# Shaping a minibinder for a MerR-type domain

The target is a Pseudomonas protein containing a MerR-type helix-turn-helix domain. Its binding site combines helical surfaces with two loops, and a 71-residue minibinder faces it with two helices. All structures and binding changes here are computed predictions, not measurements.

Target sequence: MKIGELAQLSGLNPSRIRFYEAQGLIRQVERSANGYRRYPAQVLQTLQIIQCAQQAGFSLEELKLLLPDTVTGEFKHDELVAGLTRKVEQIEEMQLHLAQSKAQLLAVIENIQTRPEGMACDANAERLMASFKH

Starting binder: GMSPEERLRAAQFDLQILKAGYVNDRYALRQKYGDGEDGRRKLRRLRRQYEKLAAESRAEIAEAERRVAAQ

Here is the predicted structure of the unmutated complex.
């Protein structure tokens, strides 16, 4: 199919599709007799995979290792499992950092709500700033 | 096919995907190359690429908004 049809079916603008092609994520692109790019129907599924993976936190470089072989159409099973496992570990690390950030914010909120009686605004600000050092 | 409202939603979703892609690629770049001069140079190139795509996505959103308003 031509890039205009692919853009319409995928919901992506042609510039985005050409960007993914330039990154090496779309490889089986042929030229018609007129010199226009022709995309096989499989590219629509490839674009859907790219979009889902970017939402899940994969970089384009990671995606190059995870996409099916353009010749055989088969996934590289060991590399796929390793890449997915590494991504889960990264997500778990981010979850831990977010939980720590949440706990720090809750502590600040509590400090504001339990401002010690008689404490001046400047002293309370120093107290709050001290709670952020961890 | 798509209605003007559906086109707007698709364009907005496309921009969200683009922003996520930038964050992911920036993170991977920092892990691989660090904060040295090489890493900073690659980050500037990455940012320029994504800024160009983002400008195009925003133009599509603005066009879709006009079509919804014209109904």
């Amino acid at each position: 199919m031509k890039i205009g049809e692919l853009a319409q079916l995928s919901g992506l603008n042609p510039s985005r599709i050409r960007f993914y092609e330039a990154q090496g994520l779309i490889r089986q692109v042929e030229r018609s007799a007129n010199g226009y790019r022709r995309y096989p129907a499989q590219v629509l599924q490839t674009l859907q995979i790219i979009q889902c993976a970017q939402q899940a936190g994969f970089s384009l470089e990671e995606l190059k290792l995870l996409l099916p072989d353009t010749v055989t159409g088969e996934f590289k099973h060991d590399e796929l499992v390793a890449g997915l496992t590494r991504k889960v570990e990264q997500i778990e690390e981010m979850q831990l950092h977010l939980a720590q950030s949440k706990a720090q914010l809750l502590a600040v909120i509590e400090n504001i709500q339990t401002r010690p009686e008689g404490m001046a605004c400047d002293a309370n600000a120093e107290r709050l700033m001290a709670s952020f050092k961890h | 096919g798509m209605s003007p409202e559906e086109r707007l939603r698709a364009a907005q979703f496309d921009l969200q995907i683009l922003k996520a892609g930038y964050v992911n690629d920036r993170y991977a770049l920092r892990q691989k190359y660090g904060d040295g001069e090489d890493g900073r140079r690659k980050l500037r190139r990455l940012r320029r690429q994504y800024e160009k795509l983002a400008a195009e996505s925003r133009a599509e959103i603005a066009e879709a908004e006009r079509r919804v308003a014209a109904q």

Each step makes two substitutions in the working design, the best binder so far. Residues belong to the binder unless marked as the target's.

## Along the first helix and across to the second

Problem: Step 1 changes L to W at position 18 and D to F at position 25. L18 rests against target R16, while D25 touches target S59 and L60 and hydrogen-bonds to the latter's backbone. Does predicted binding rise?

Solution: No, it falls sharply, and the binder cannot be placed reliably. Phenylalanine cannot make that hydrogen bond, and either ring may crowd the interface.

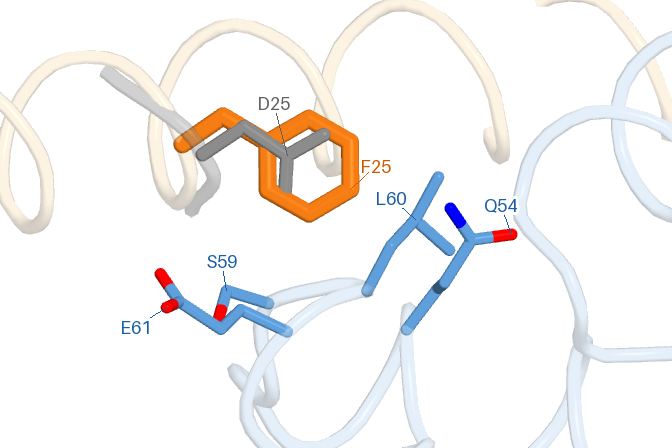
D to F at position 25, overlaid on the earlier pose, with the old side chain gray, the new orange, and target Q54, S59, L60 and E61 blue. Each close-up shows one of several predicted models, with close polar atoms joined by dashes; the text counts only contacts that most of the models share.

Problem: Step 2 changes N to M at position 24 and Y to V at position 50. N24 hydrogen-bonds to the backbone of target Q54 and F58, and Y50 leans on target F19. Which way does modelled binding move?

Solution: Steeply downward, leaving the pose uncertain. Methionine lacks asparagine's hydrogen-bond donor, and valine may fall short of target F19.

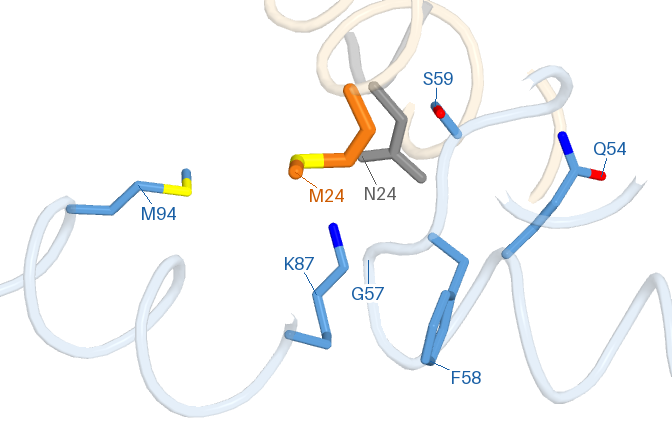
N to M at position 24, near target Q54, G57, F58 and S59.

Problem: Step 3 changes D to Y at position 14 and A to S at position 28. D14 forms a salt bridge with target R16, and A28 grazes target S59. Would this help or hurt?

Solution: It is predicted to hurt badly, and no dependable arrangement emerges. Trading a charged partner for a bulky ring is one plausible cause.

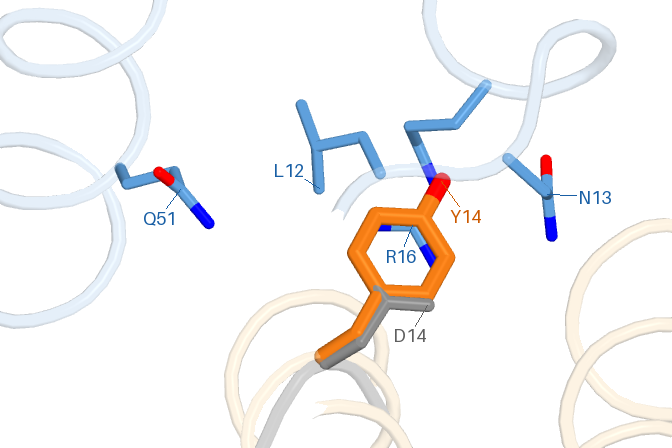
D to Y at position 14, overlaid on the earlier pose beside target L12, N13, R16 and Q51.

Problem: Step 4 changes D to Y at position 25 and K to M at position 32. D25 holds the backbone of target L60, and K32 forms a salt bridge with target E61. Is the effect enhancing, neutral or detrimental?

Solution: Strongly detrimental in the prediction, with no trustworthy pose. Neither replacement offers the charge behind the original contact.

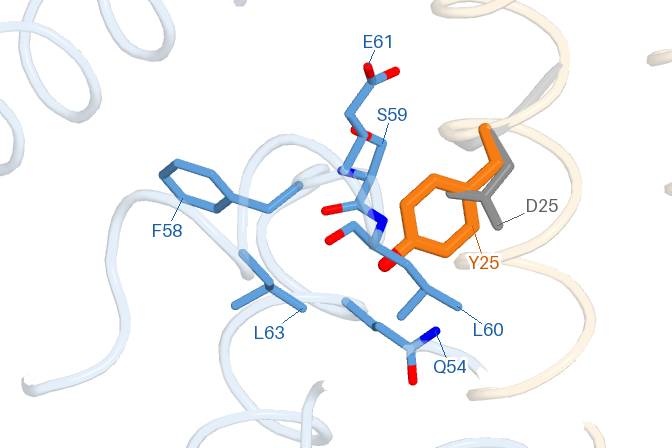
D to Y at position 25, overlaid on the earlier pose beside target S59, L60 and E61.

Problem: Step 5 changes D to R at position 25 and K to L at position 32, the same partners of target L60 and E61. How does predicted affinity change?

Solution: It drops a long way, and placement is again unresolved. A backbone NH probably suits aspartate, a hydrogen-bond acceptor, better than arginine, a donor.

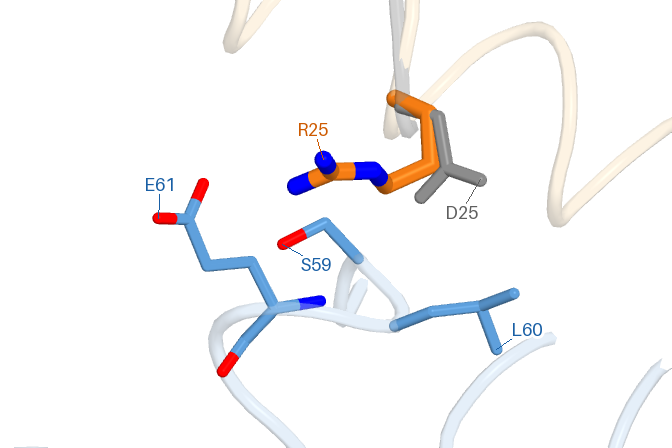
D to R at position 25, overlaid on the earlier pose beside target S59, L60 and E61.

Problem: Step 6 changes G to H at position 21 and S to L at position 57. G21 brushes target Q54, and S57 hydrogen-bonds to target R16. Does computed binding rise?

Solution: No, it falls heavily, without a convincing pose. Histidine may not fit where glycine sits, and leucine cannot replace serine's hydrogen bond.

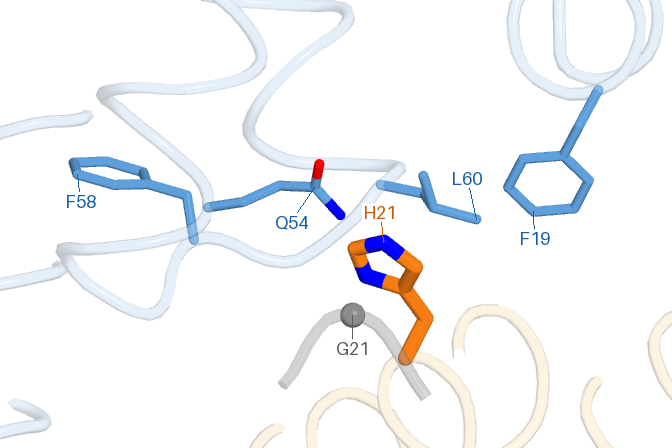
G to H at position 21, near target F19, Q54, F58 and L60.

Problem: Step 7 changes A to H at position 28 and K to N at position 32. A28 skims target S59, and K32 pairs with target E61. Which direction does predicted binding take?

Solution: It stays about flat, so the starting binder remains the working design. H28 lies against target S59 and E61, N32 has no lasting contact, and S57 loses its hydrogen bond. The K32 salt bridge looks dispensable, unless H28 compensates, which points toward D25 as the costly loss in steps 4 and 5.

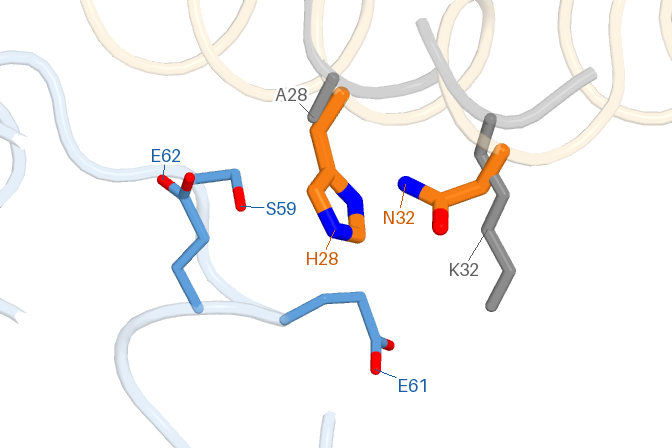
A to H at position 28 and K to N at position 32, near target S59, E61 and E62.

## The target's glutamine patch and the surface around its R16

Problem: Step 8 changes I to V at position 17 and E to D at position 56. I17 sits against target Q51, Q54 and Q55, and E56 hydrogen-bonds to target S15. Would this help or hurt?

Solution: It helps predicted binding, and both substitutions enter the working design. V17 still touches all three glutamines, while D56 keeps the hydrogen bond and nestles against target S15. D14 gains contact with target L12, and L53 loses target S15. The shorter side chains may fit more neatly, though neither can take sole credit.

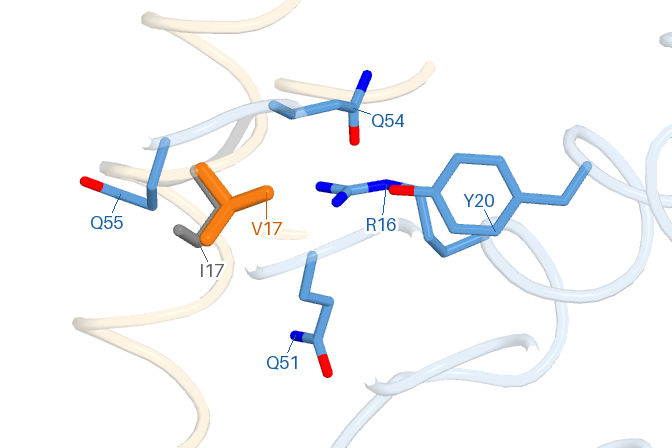
I to V at position 17, near target Q51, Q54 and Q55.

Problem: Step 9 changes V to I at position 17 and S to D at position 57. V17 meets the target's glutamines, and S57 bonds to target R16. Is this enhancing, neutral or detrimental?

Solution: Detrimental to modelled affinity. I17 loses target Q54. D57 hydrogen-bonds to target N13 and forms a salt bridge with target R16, while D14 exchanges its own bridge for a backbone hydrogen bond. The two acids may compete for one arginine.

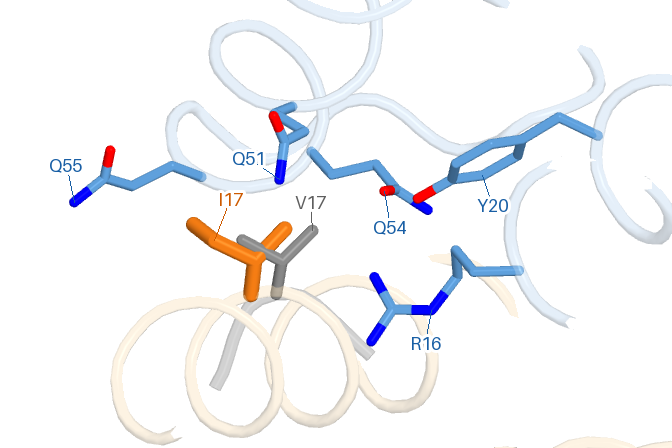
V to I at position 17, near target R16, Q51, Q54 and Q55.

Problem: Step 10 changes Y to K at position 50 and D to E at position 56. Y50 contacts target F19, and D56 bonds to target S15. How does affinity change?

Solution: It is expected to fall. K50 finds no stable partner, E56 keeps the hydrogen bond with less packing, and S57 lets go of target R16. New contacts from M2 and A10 to target G11 apparently do not make up for these losses.

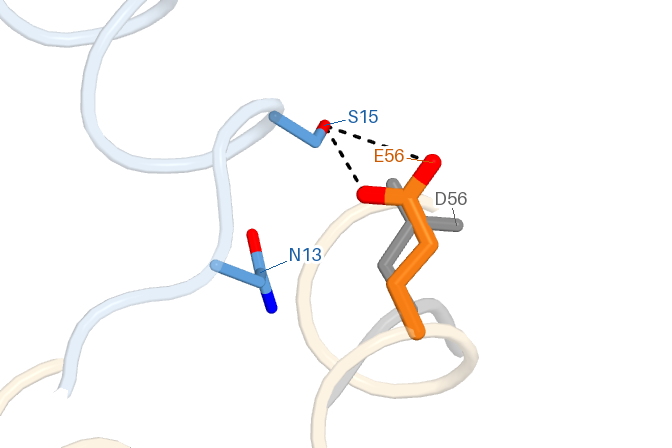
D to E at position 56, near target N13 and S15.

Problem: Step 11 changes L to Q at position 18 and S to H at position 57. Both old residues contact target R16. Does predicted binding rise?

Solution: No, it falls sharply. Q18 still lies against target R16, but H57 only grazes target N13 and R16. The lost hydrogen bond or the added polarity at position 18 could be responsible.

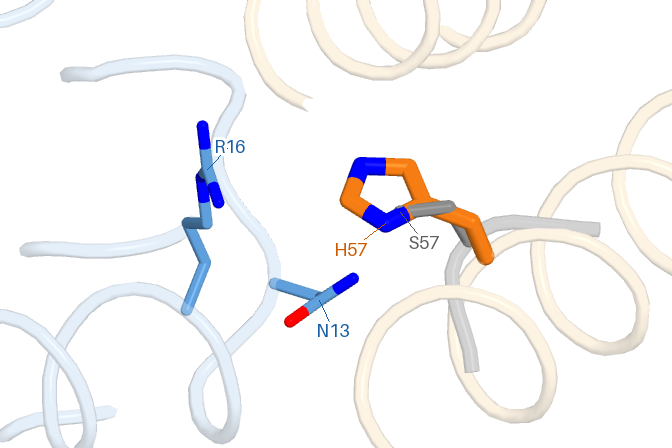
S to H at position 57, near target N13 and R16.

## The target's two loops and their neighbours

Problem: Step 12 changes D to Y at position 25 and E to L at position 60. D25 hydrogen-bonds to the backbone of target L60, and E60 to target N13. Which way does computed binding move?

Solution: Far downward, with no reliable docking arrangement. Both carboxylates disappear, probably loosening the hold on both loops.

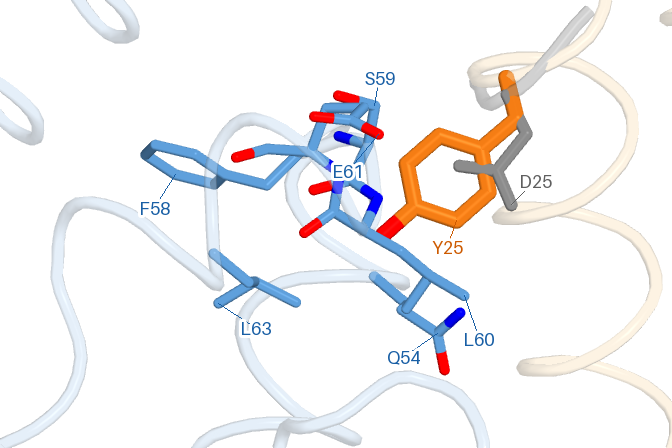
D to Y at position 25, overlaid on the earlier pose near target F58, S59 and L60.

Problem: Step 13 changes L to I at position 53 and E to K at position 60. L53 touches target F19, and E60 bonds to target N13. Would this help or hurt?

Solution: It hurts predicted binding greatly. I53 reaches target R16 and F19, but K60 hardly meets target L12 and N13, and S57 loses its hydrogen bond. A positive charge may be unwelcome near the target's arginine.

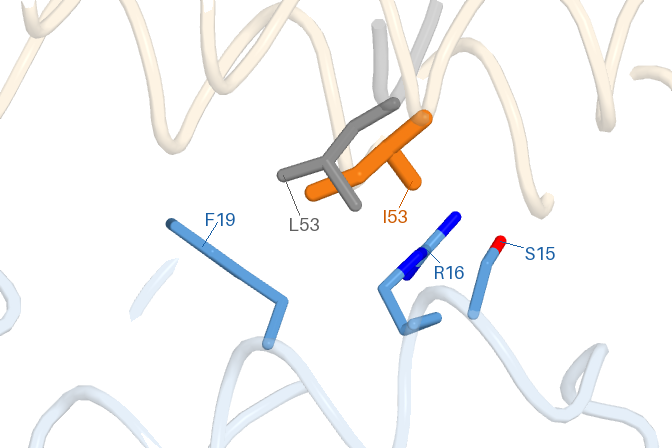
L to I at position 53, near target S15, R16 and F19.

Problem: Step 14 changes D to N at position 14 and S to D at position 57. D14 touches target L12 and forms a salt bridge with target R16, to which S57 hydrogen-bonds. Is this enhancing, neutral or detrimental?

Solution: Enhancing in the prediction, and both substitutions join the working design. N14 keeps target L12, hydrogen-bonds to the backbone of target G11, and makes a backbone hydrogen bond with target R16. D57 takes over the salt bridge and bonds to target N13. Moving the charge may work better than doubling it as in step 9, although that variant also differs at position 17.

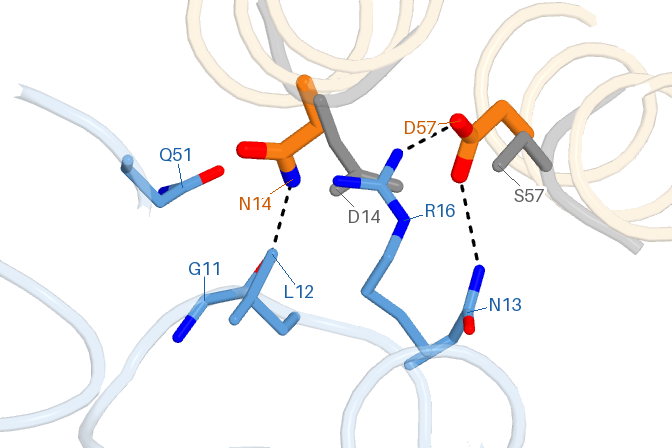
D to N at position 14 and S to D at position 57, near target G11, L12, N13 and R16.

## Nonpolar contacts with the target's helices

Problem: Step 15 changes V to G at position 17 and D to F at position 56. V17 rests on the target's glutamines, and D56 bonds to target S15. How does modelled affinity change?

Solution: It drops steeply. G17 scarcely reaches target Q54 and Q55, and F13 loses target Q55. F56 touches target N13 and S15 without a hydrogen bond. Glycine probably leaves a gap and may weaken the helix.

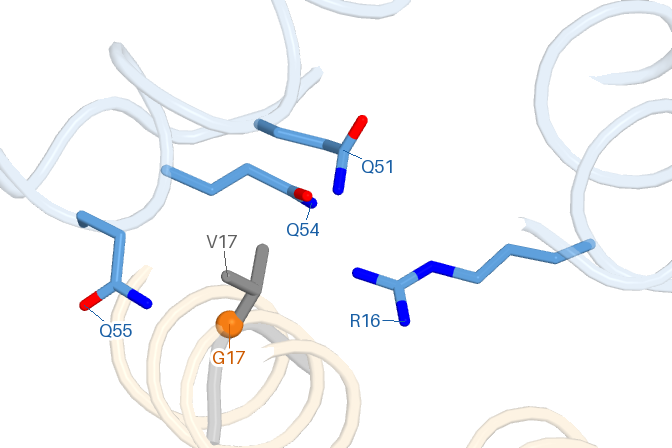
V to G at position 17, near target Q51, Q54 and Q55.

Problem: Step 16 changes V to A at position 17 and L to F at position 53. V17 spans the target's glutamines, and L53 contacts target S15 and F19. Does predicted binding rise?

Solution: No, it falls a long way. A17 retains only target Q51. F53 adds target R16, and F13 and N24 also gain contacts, but Y50 loses target F19, and hydrogen bonds from N14 to target R16 and D56 to target S15 vanish. Alanine may be too small, and phenylalanine may displace its neighbours.

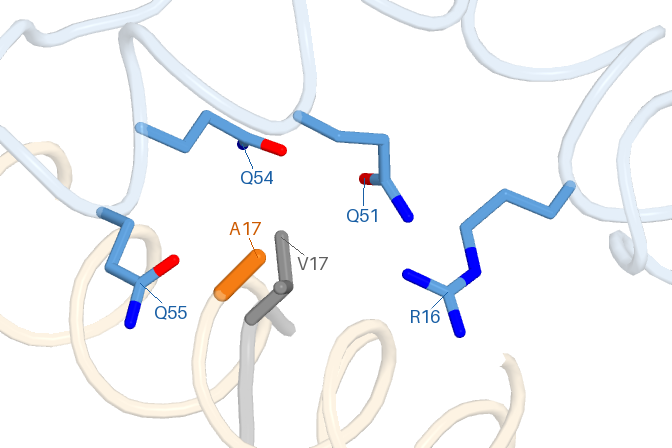
V to A at position 17, near target R16, Q51, Q54 and Q55.

## What this target wants from a binder

The best design overall combines steps 8 and 14, carrying N14, V17, D56 and D57, and is predicted to bind better than the start.

Final binder: GMSPEERLRAAQFNLQVLKAGYVNDRYALRQKYGDGEDGRRKLRRLRRQYEKLAADDRAEIAEAERRVAAQ

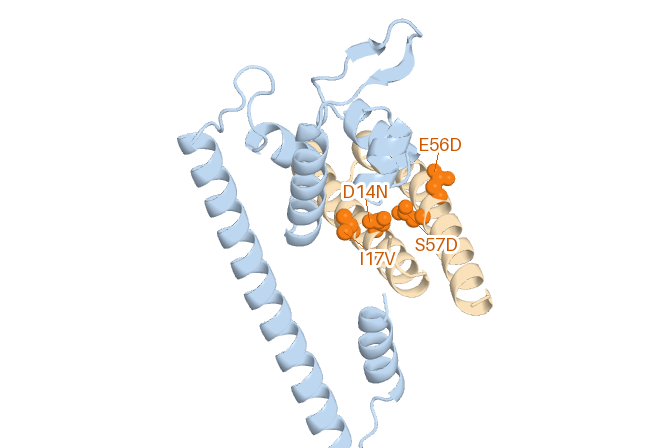
The final complex, with the target pale blue, the binder pale orange and the substituted side chains as orange spheres.

On the first helix, the predictions favor a compact branched residue at position 17 against the target's glutamines, flanked by nonpolar F13 and L18. They also favor short polar side chains that bond to the target's backbone: N14, N24 and D25.

On the second helix, they favor Y50 and L53 against target F19, aspartate at position 56 for target S15, and aspartate at position 57 for target N13 and R16, together with neutral asparagine at position 14.

Because substitutions come in pairs, lessons about single positions remain inferences. With that caution, the predictions argue against bulky replacements at positions 14, 21, 24, 25, 56 and 57, anything smaller than valine at position 17, and lysine at positions 50 and 60.